Student: The site on this DUF503 domain-containing protein from Planctomycetota spans a helix and neighboring strands, mixing aromatic rings, aliphatic groups, charges and backbone polar atoms. How does a 91-residue helical minibinder match such varied chemistry?

Tutor: It has to cover nonpolar surface while giving partners to the polar groups it takes out of water. All structures and outcomes here are computed predictions, unverified by experiment.

Student: The target is: MFTGSARICIHLQGVATLKEKRMIVKSVIGRLKSRFNVSAAEIDRLDNKQMAVLGIAVVSNDRTFTISQLDTILSFIYNDGRFYVGDVKKDVCAFDEF

The starting binder is: GADEIAERAYRSLERAVAEAYRSGVDPEGVRRRAAYYEKAIRKFREAGGDPSTRTILRLFVMQFRNFLRREGVPEEVLRRIEAVERVLAER

Co-folded model of the target and the binder:
Amino acid sequence: MFTGSARICIHLQGVATLKEKRMIVKSVIGRLKSRFNVSAAEIDRLDNKQMAVLGIAVVSNDRTFTISQLDTILSFIYNDGRFYVGDVKKDVCAFDEF
Amino acid sequence: GADEIAERAYRSLERAVAEAYRSGVDPEGVRRRAAYYEKAIRKFREAGGDPSTRTILRLFVMQFRNFLRREGVPEEVLRRIEAVERVLAER
């Protein structure tokens, strides 16, 4: 089993209210879940109107596919246009087989 | 290899920042984005050009190019950034 995960910091320039920030974050997460078999959530900076930290995770039986899926998801986030990506950390882990 | 690509990326970044300031582009927006791009170059170089840091650097290059295009930076500068992006997309 392989898991891919990432922590993605996004910056929302020009957002005036926390409500506006939360609508954008909810939209990004919804779009991710609609297009990918991915777990996604806002995981930090919940009360900051100008930044959010997104967490994503995927699972598969193939390391190469897991890496490719994670990179495709990252590209999708980078291309949103409503924010820009700052810090990113990503990892792919293997678990022992039965 | 990785040193040559990183040097091209640094020169492209330096020229793009200078042109963005000359063009009156949002200096805080330029500075913050350029800092992430520079950090991605450093990580790529330090990792010897490995696939993971290569992918992240390419995405930062793309993000910075899209920002500068939106802000109206001259096409000559954008083409230099695109050249770096193409090199990073090739294996």
């Amino acid at each position: 089993m392989f898991t891919g995960s990432a922590r993605i910091c996004i910056h929302l320039q020009g957002v005036a209210t926390l409500k506006e920030k939360r609508m954008i974050v909810k939209s990004v997460i919804g779009r991710l879940k609609s297009r990918f078999n991915v777990s996604a959530a806002e995981i930090d900076r919940l009360d900051n109107k100008q930044m959010a930290v997104l967490g994503i995770a995927v699972v598969s039986n193939d390391r190469t596919f897991t890496i490719s899926q994670l990179d495709t998801i990252l590209s999708f986030i980078y291309n949103d246009g409503r924010f820009y990506v700052g810090d990113v950390k990503k990892d792919v882990c293997a678990f022992d087989e039965f | 290899g990785a040193d040559e690509i990183a040097e091209r990326a640094y020169r492209s970044l330096e020229r793009a920042v200078a042109e963005a300031y000359r063009s009156g582009v949002d200096p805080e927006g330029v500075r913050r984005r350029a800092a992430y791009y520079e950090k991605a170059i450093r990580k790529f170089r330090e990792a010897g050009g490995d696939p993971s840091t290569r992918t992240i650097l390419r995405l930062f290059v793309m993000q910075f190019r899209n920002f500068l295009r939106r802000e109206g930076v001259p096409e000559e500068v954008l083409r230099r950034i695109e050249a770096v992006e193409r090199v990073l997309a090739e294996r």

Each round mutates the baseline, the best binder so far. How does Leu59 to Lys fare, given that the leucine lies against the target's Leu74, Ser75 and Tyr78?

Tutor: It is predicted to fare far worse, with no reliable placement on the target. This helical patch probably needs a nonpolar partner, and burying a charge there is costly.

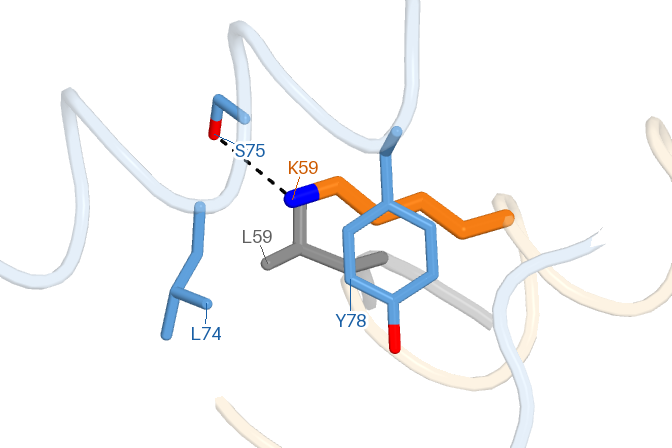
Binder Leu59 (gray) to Lys (orange), with target Leu74, Ser75 and Tyr78 (blue). In every panel, a dashed line is a polar contact in that particular model; the text follows the consensus of the predictions, so the two can differ.

Student: Binder Lys39 forms a salt bridge with target Asp87. Is Lys39 to His beneficial?

Tutor: No, it is predicted to be highly detrimental. Histidine makes no lasting contact, likely because it is shorter and mostly uncharged.

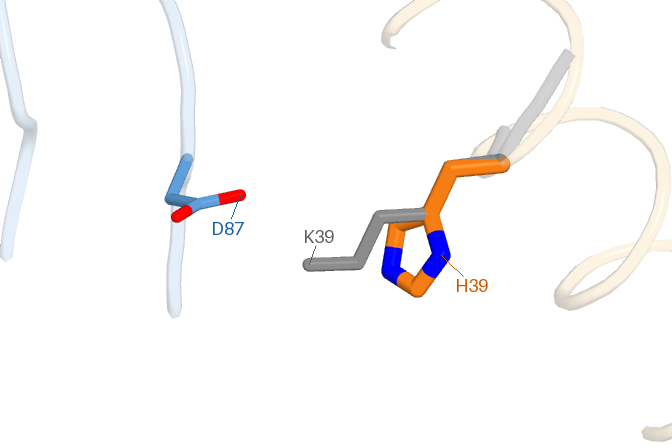
Lys39 to His, with target Asp87.

Student: Any binding benefit from Ser23 to Ala together with Arg32 to Glu? The serine has no stable target contact, while the arginine rests on target Tyr84 and hydrogen-bonds to it.

Tutor: Yes, a predicted benefit, and both enter the baseline. Ala23 stays out of the interface, and Glu32 keeps the hydrogen bond without the packing. These contacts don't explain the gain, and neither mutation can take sole credit.

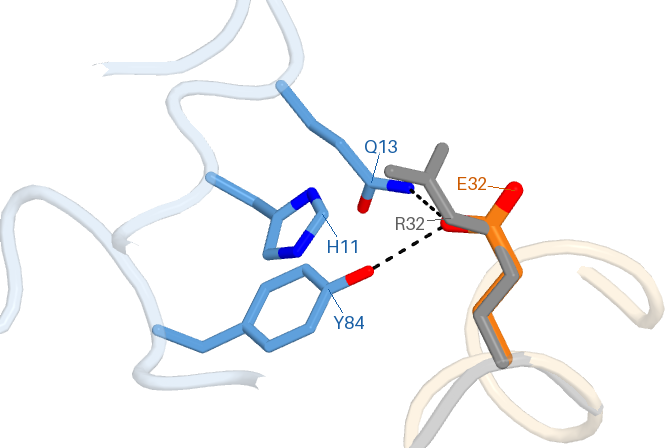
Arg32 to Glu, with target His11, Gln13 and Tyr84.

Student: Binder Tyr36 hydrogen-bonds to target His11 and covers His11, Tyr84, Gly86 and Asp87. Is Tyr36 to Phe an upgrade or a downgrade?

Tutor: A sideways move in the predictions, so tyrosine stays. Phenylalanine loses the hydrogen bond but covers the same residues, suggesting that the ring matters more than the hydroxyl.

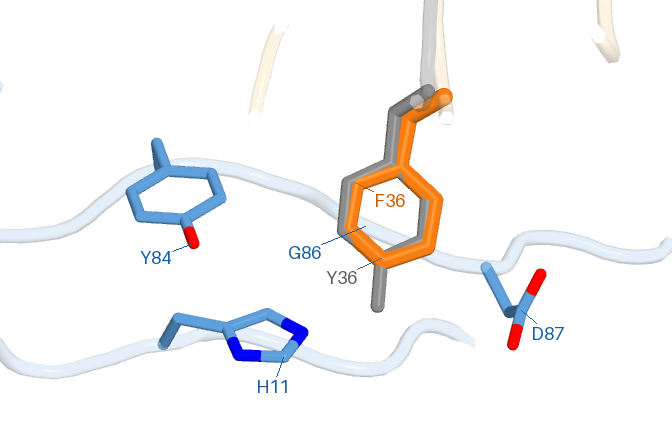
Tyr36 to Phe, with target His11, Tyr84, Gly86 and Asp87.

Student: How does Tyr36 to Met fare on that same patch?

Tutor: Far worse, as modelled. Methionine touches target Tyr84 and Gly86 but loses His11 and Asp87. A flexible chain apparently cannot replace a broad, flat ring across these strands.

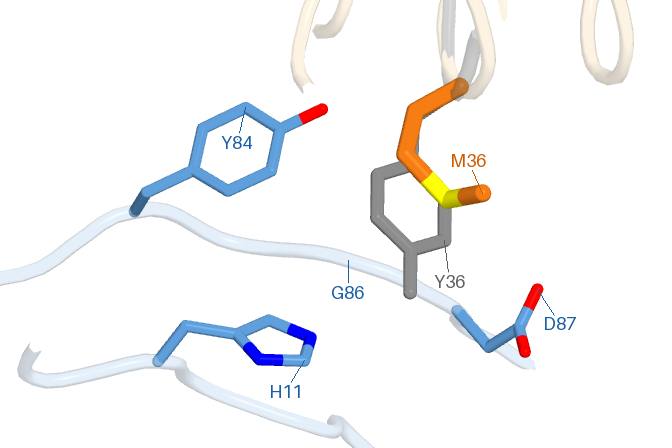
Tyr36 to Met, with target His11, Tyr84, Gly86 and Asp87.

Student: Binder Glu32 hydrogen-bonds to target Tyr84. Can Glu32 to Gln be regarded as beneficial?

Tutor: No, it is predicted to be inconsequential, and glutamate remains. Glutamine hydrogen-bonds to target Gln13 and Tyr84, so a negative charge seems unnecessary here.

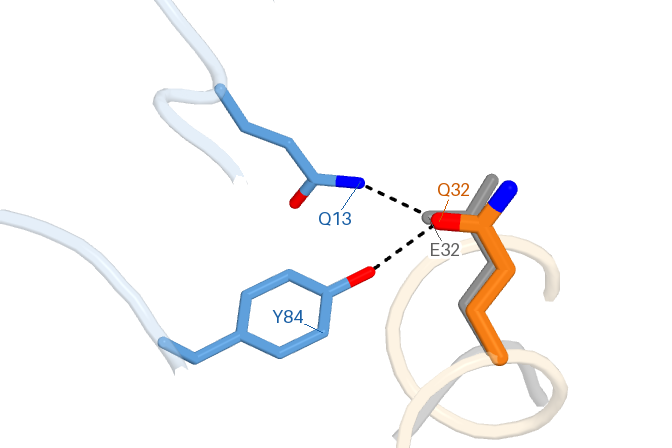
Glu32 to Gln, with target Gln13 and Tyr84.

Student: Binder Gln63 nestles among target Tyr78, Tyr84 and Val85, hydrogen-bonding to the Val85 backbone. Any benefit from Gln63 to Asn?

Tutor: None. It's a large predicted liability, leaving no convincing bound arrangement. Asparagine has the same amide but is one methylene shorter, and probably cannot reach that backbone.

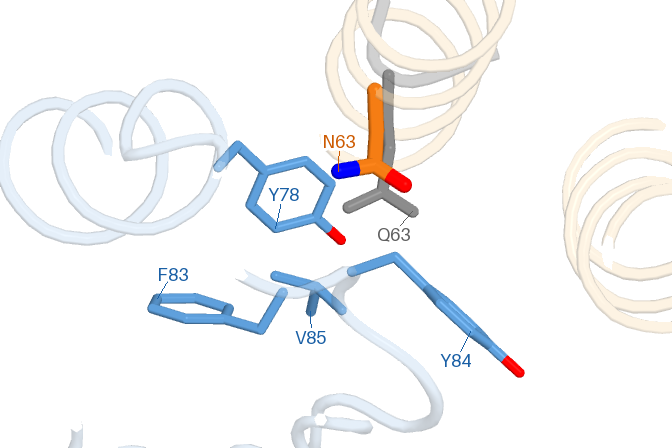
Gln63 to Asn, with target Tyr78, Phe83, Tyr84 and Val85.

Student: Is Tyr36 to Asn, replacing the ring over target His11, Tyr84, Gly86 and Asp87, an upgrade or a downgrade?

Tutor: A steep predicted downgrade, and the binder's position becomes uncertain. A small amide can form hydrogen bonds but likely offers too little surface.

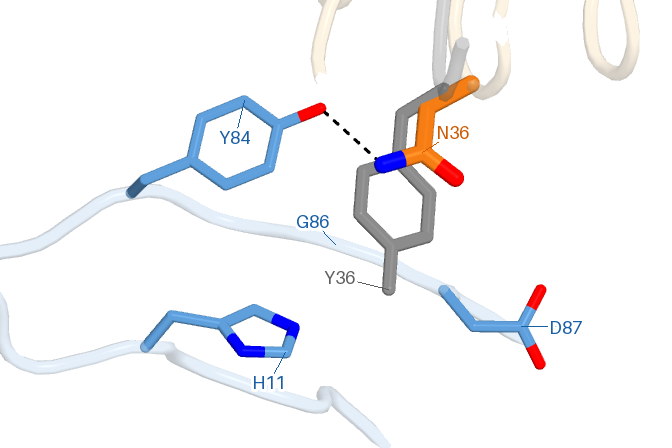
Tyr36 to Asn, with target His11, Tyr84, Gly86 and Asp87.

Student: Back at the leucine against target Leu74, Ser75 and Tyr78, how does Leu59 to Glu fare?

Tutor: Far worse by prediction, without a dependable docking. Both signs of charge now fare badly, which points to a need for hydrophobic contact.

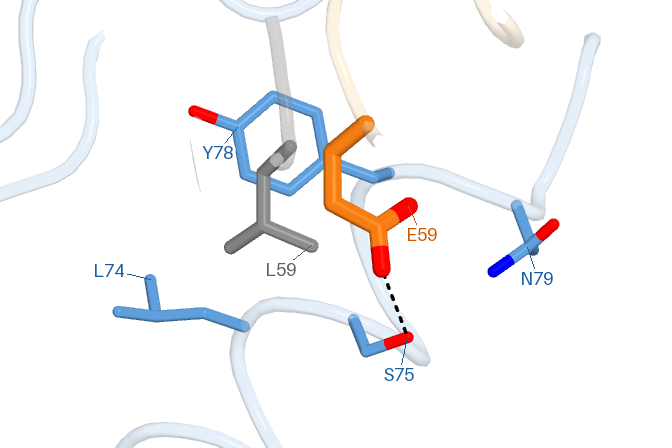
Leu59 to Glu, with target Leu74, Ser75, Tyr78 and Asn79.

Student: Binder Asn66 only grazes target Asn79. Is Asn66 to Glu beneficial?

Tutor: No, it is computed to be strongly detrimental. Glutamate finds no steady partner. Losing so faint a contact hardly explains the drop, though the added charge may be unwelcome.

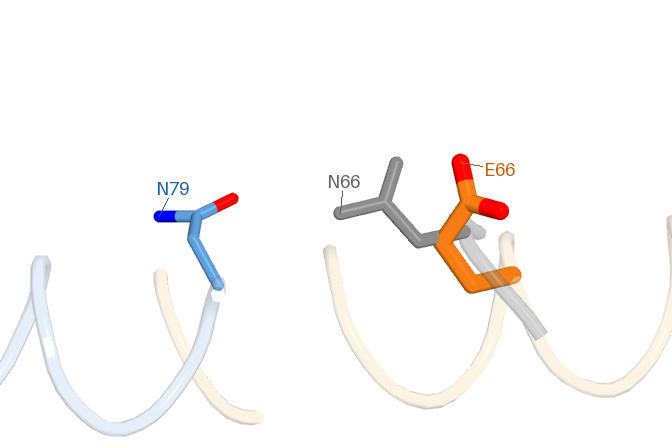
Asn66 to Glu, with target Asn79.

Student: Any benefit from Gln63 to Trp, where glutamine meets target Tyr78, Tyr84 and the Val85 backbone?

Tutor: None, it's a severe predicted liability. No trustworthy complex emerges. The indole is probably too bulky and unable to reproduce the backbone hydrogen bond.

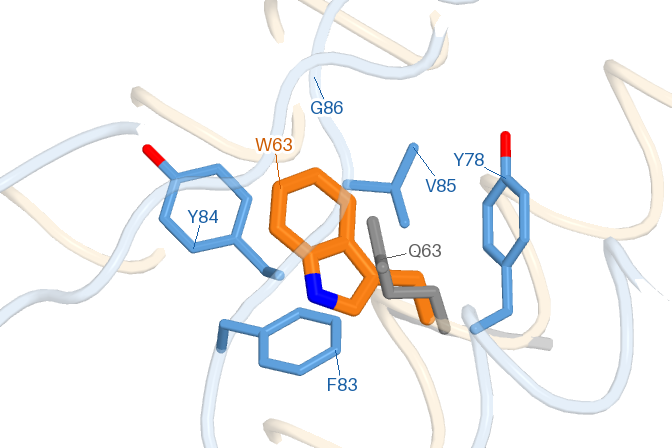
Gln63 to Trp, overlaid on the earlier design's pose, with target Tyr78, Tyr84 and Val85.

Student: Is Glu32 to Met with Gln63 to Asn an upgrade or a downgrade? The old residues hydrogen-bond to target Tyr84 and Val85, respectively.

Tutor: A major downgrade in the model, with no settled binding mode. Asn63 does comparable damage alone, so this says little about Met32.

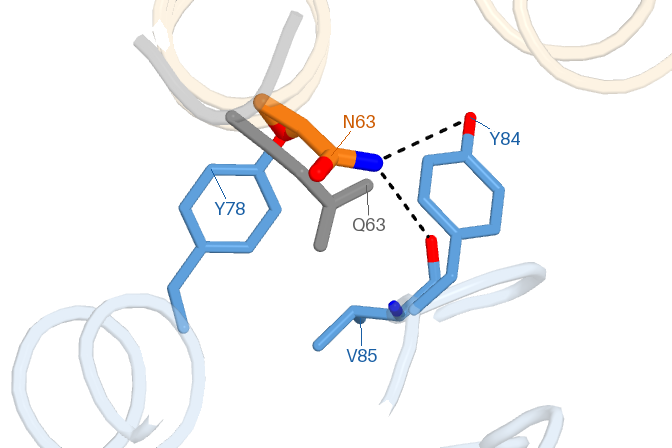
Gln63 to Asn, with target Tyr78, Tyr84 and Val85.

Student: How does Arg33 to Thr with Gln63 to Leu fare? The arginine leans on target Tyr84, which the glutamine touches along with Tyr78 and Val85.

Tutor: It is expected to fare far worse, and its placement is unresolved. Leucine's side chain cannot hydrogen-bond to the target backbone, a plausible cause, but Thr33 may contribute too.

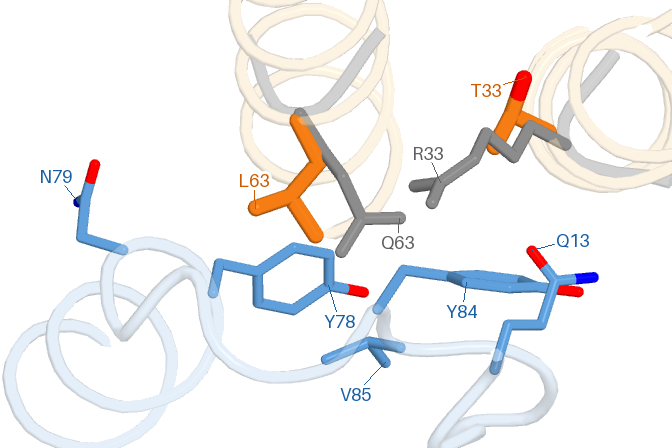
Gln63 to Leu and Arg33 to Thr, overlaid on the earlier design's pose, with target Gln13, Tyr78, Tyr84 and Val85.

Student: Is Arg33 to Ile alone beneficial at that contact with target Tyr84?

Tutor: No, it is predicted to be detrimental. Isoleucine still touches Tyr84, and binder Glu32 now packs there too, so the contacts give no clear reason. Arginine's charge or greater helix propensity might matter.

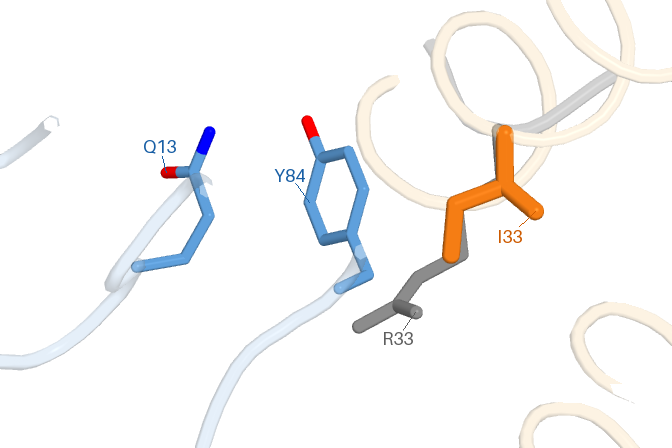
Arg33 to Ile, with target Gln13 and Tyr84.

Student: Any benefit from Ile56 to Val with Phe60 to Leu? The isoleucine meets target Lys90, and the phenylalanine meets target Tyr78, Gly86 and Val88.

Tutor: None, the pair is a predicted liability. Val56 merely brushes Tyr78 and Lys90, and Leu60 retains only Tyr78. Smaller side chains probably loosen the fit, though their effects can't be separated.

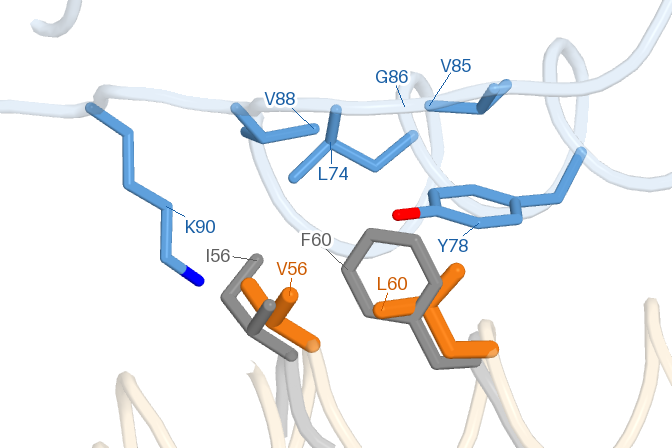
Phe60 to Leu and Ile56 to Val, with target Tyr78, Gly86, Val88 and Lys90.

Student: Is Gly29 to Glu with Tyr36 to Phe an upgrade or a downgrade? The glycine has no regular target partner, while the tyrosine spans the strand patch and bonds to target His11.

Tutor: Neither, by prediction, so the baseline stands. Glu29 just skims target Gln13, and Phe36 keeps the packing without the hydrogen bond. Again the ring seems sufficient.

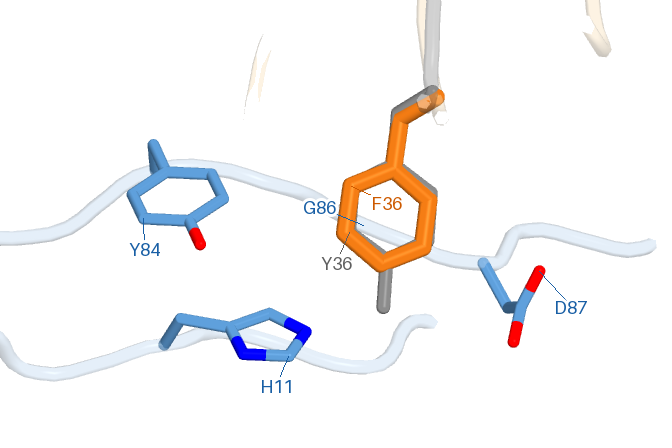
Tyr36 to Phe, with target His11, Tyr84, Gly86 and Asp87.

Student: That tyrosine's patch includes target Asp87. How does Tyr36 to Arg fare?

Tutor: Far worse in the predictions, with no credible docked position. Any attraction to Asp87 apparently cannot make up for the missing aromatic ring.

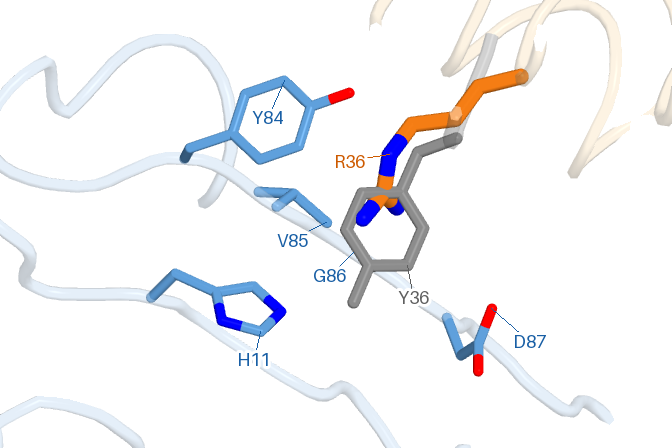
Tyr36 to Arg, with target His11, Tyr84, Gly86 and Asp87.

Student: Binder Phe60 sits against target Tyr78, Gly86 and Val88. Can Phe60 to His be regarded as beneficial?

Tutor: Yes, it is predicted to be beneficial, and it joins the baseline. Histidine gives up Val88 but still packs against Tyr78 and Gly86, adding hydrogen bonds to Tyr78 and the Gly86 backbone. It likely preserves a flat shape while satisfying polar groups that phenylalanine could only cover.

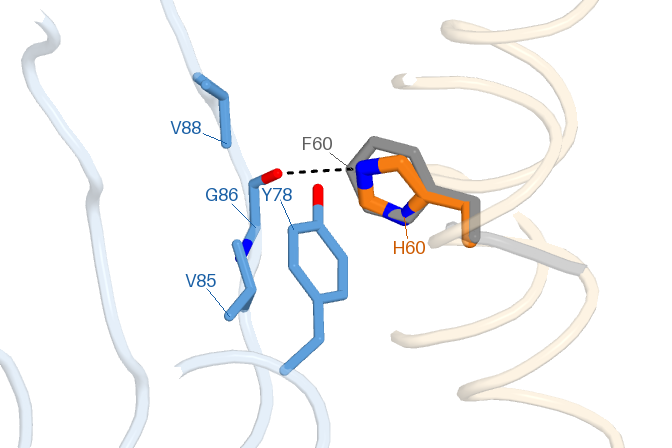
Phe60 to His, with target Tyr78, Val85, Gly86 and Val88.

Student: In this baseline, binder Glu32 hydrogen-bonds to target Gln13 and Tyr84. Any benefit from Glu32 to Trp?

Tutor: Yes, a predicted benefit, and it is kept. Tryptophan trades those bonds for packing across target His11, Gln13 and Tyr84, while binder Tyr36 loses its contact with Tyr84. Broad coverage by the indole seems worth more here than the hydrogen bonds.

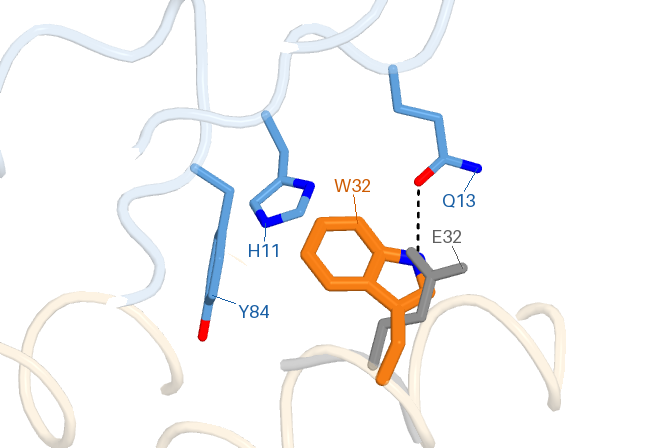
Glu32 to Trp, with target His11, Gln13 and Tyr84.

Student: Which design is best overall?

Tutor: The one carrying Ser23 to Ala, Arg32 to Trp and Phe60 to His: GADEIAERAYRSLERAVAEAYRAGVDPEGVRWRAAYYEKAIRKFREAGGDPSTRTILRLHVMQFRNFLRREGVPEEVLRRIEAVERVLAER

It is predicted to be far better than the start, with a confidently modelled interface.

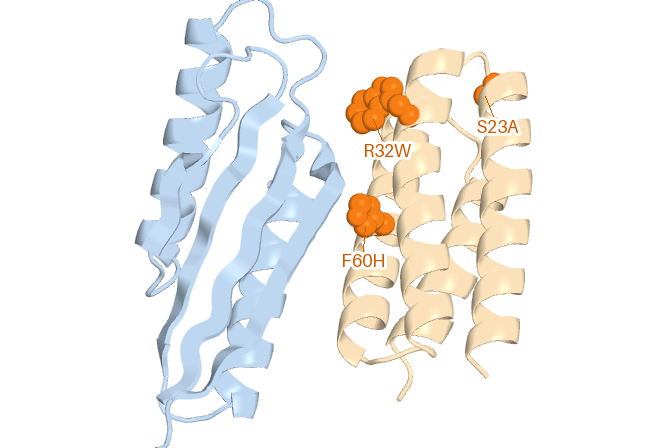
The final complex, with the target pale blue, the binder pale orange and side chains that differ from the start as orange spheres.

Student: So what does this target want from a binder?

Tutor: On the binder's second helix, the predictions favor aromatic rings over the target's strands and adjoining loop: tryptophan at 32, and tyrosine or phenylalanine at 36. They also favor keeping Arg33 against target Tyr84, and Lys39 paired with target Asp87.

On the third helix, they favor hydrophobic Leu59 against the target's helix, with His60 and Gln63 reaching the target backbone at Gly86 and Val85. Binder Thr55, Ile56 and Met62 add packing, though none is tested alone.

The predictions argue against a charge at binder position 59, a nonaromatic residue at 36, a shorter or much bulkier side chain at 63, isoleucine at 33, histidine at 39, glutamate at 66, and shrinking 56 and 60 together.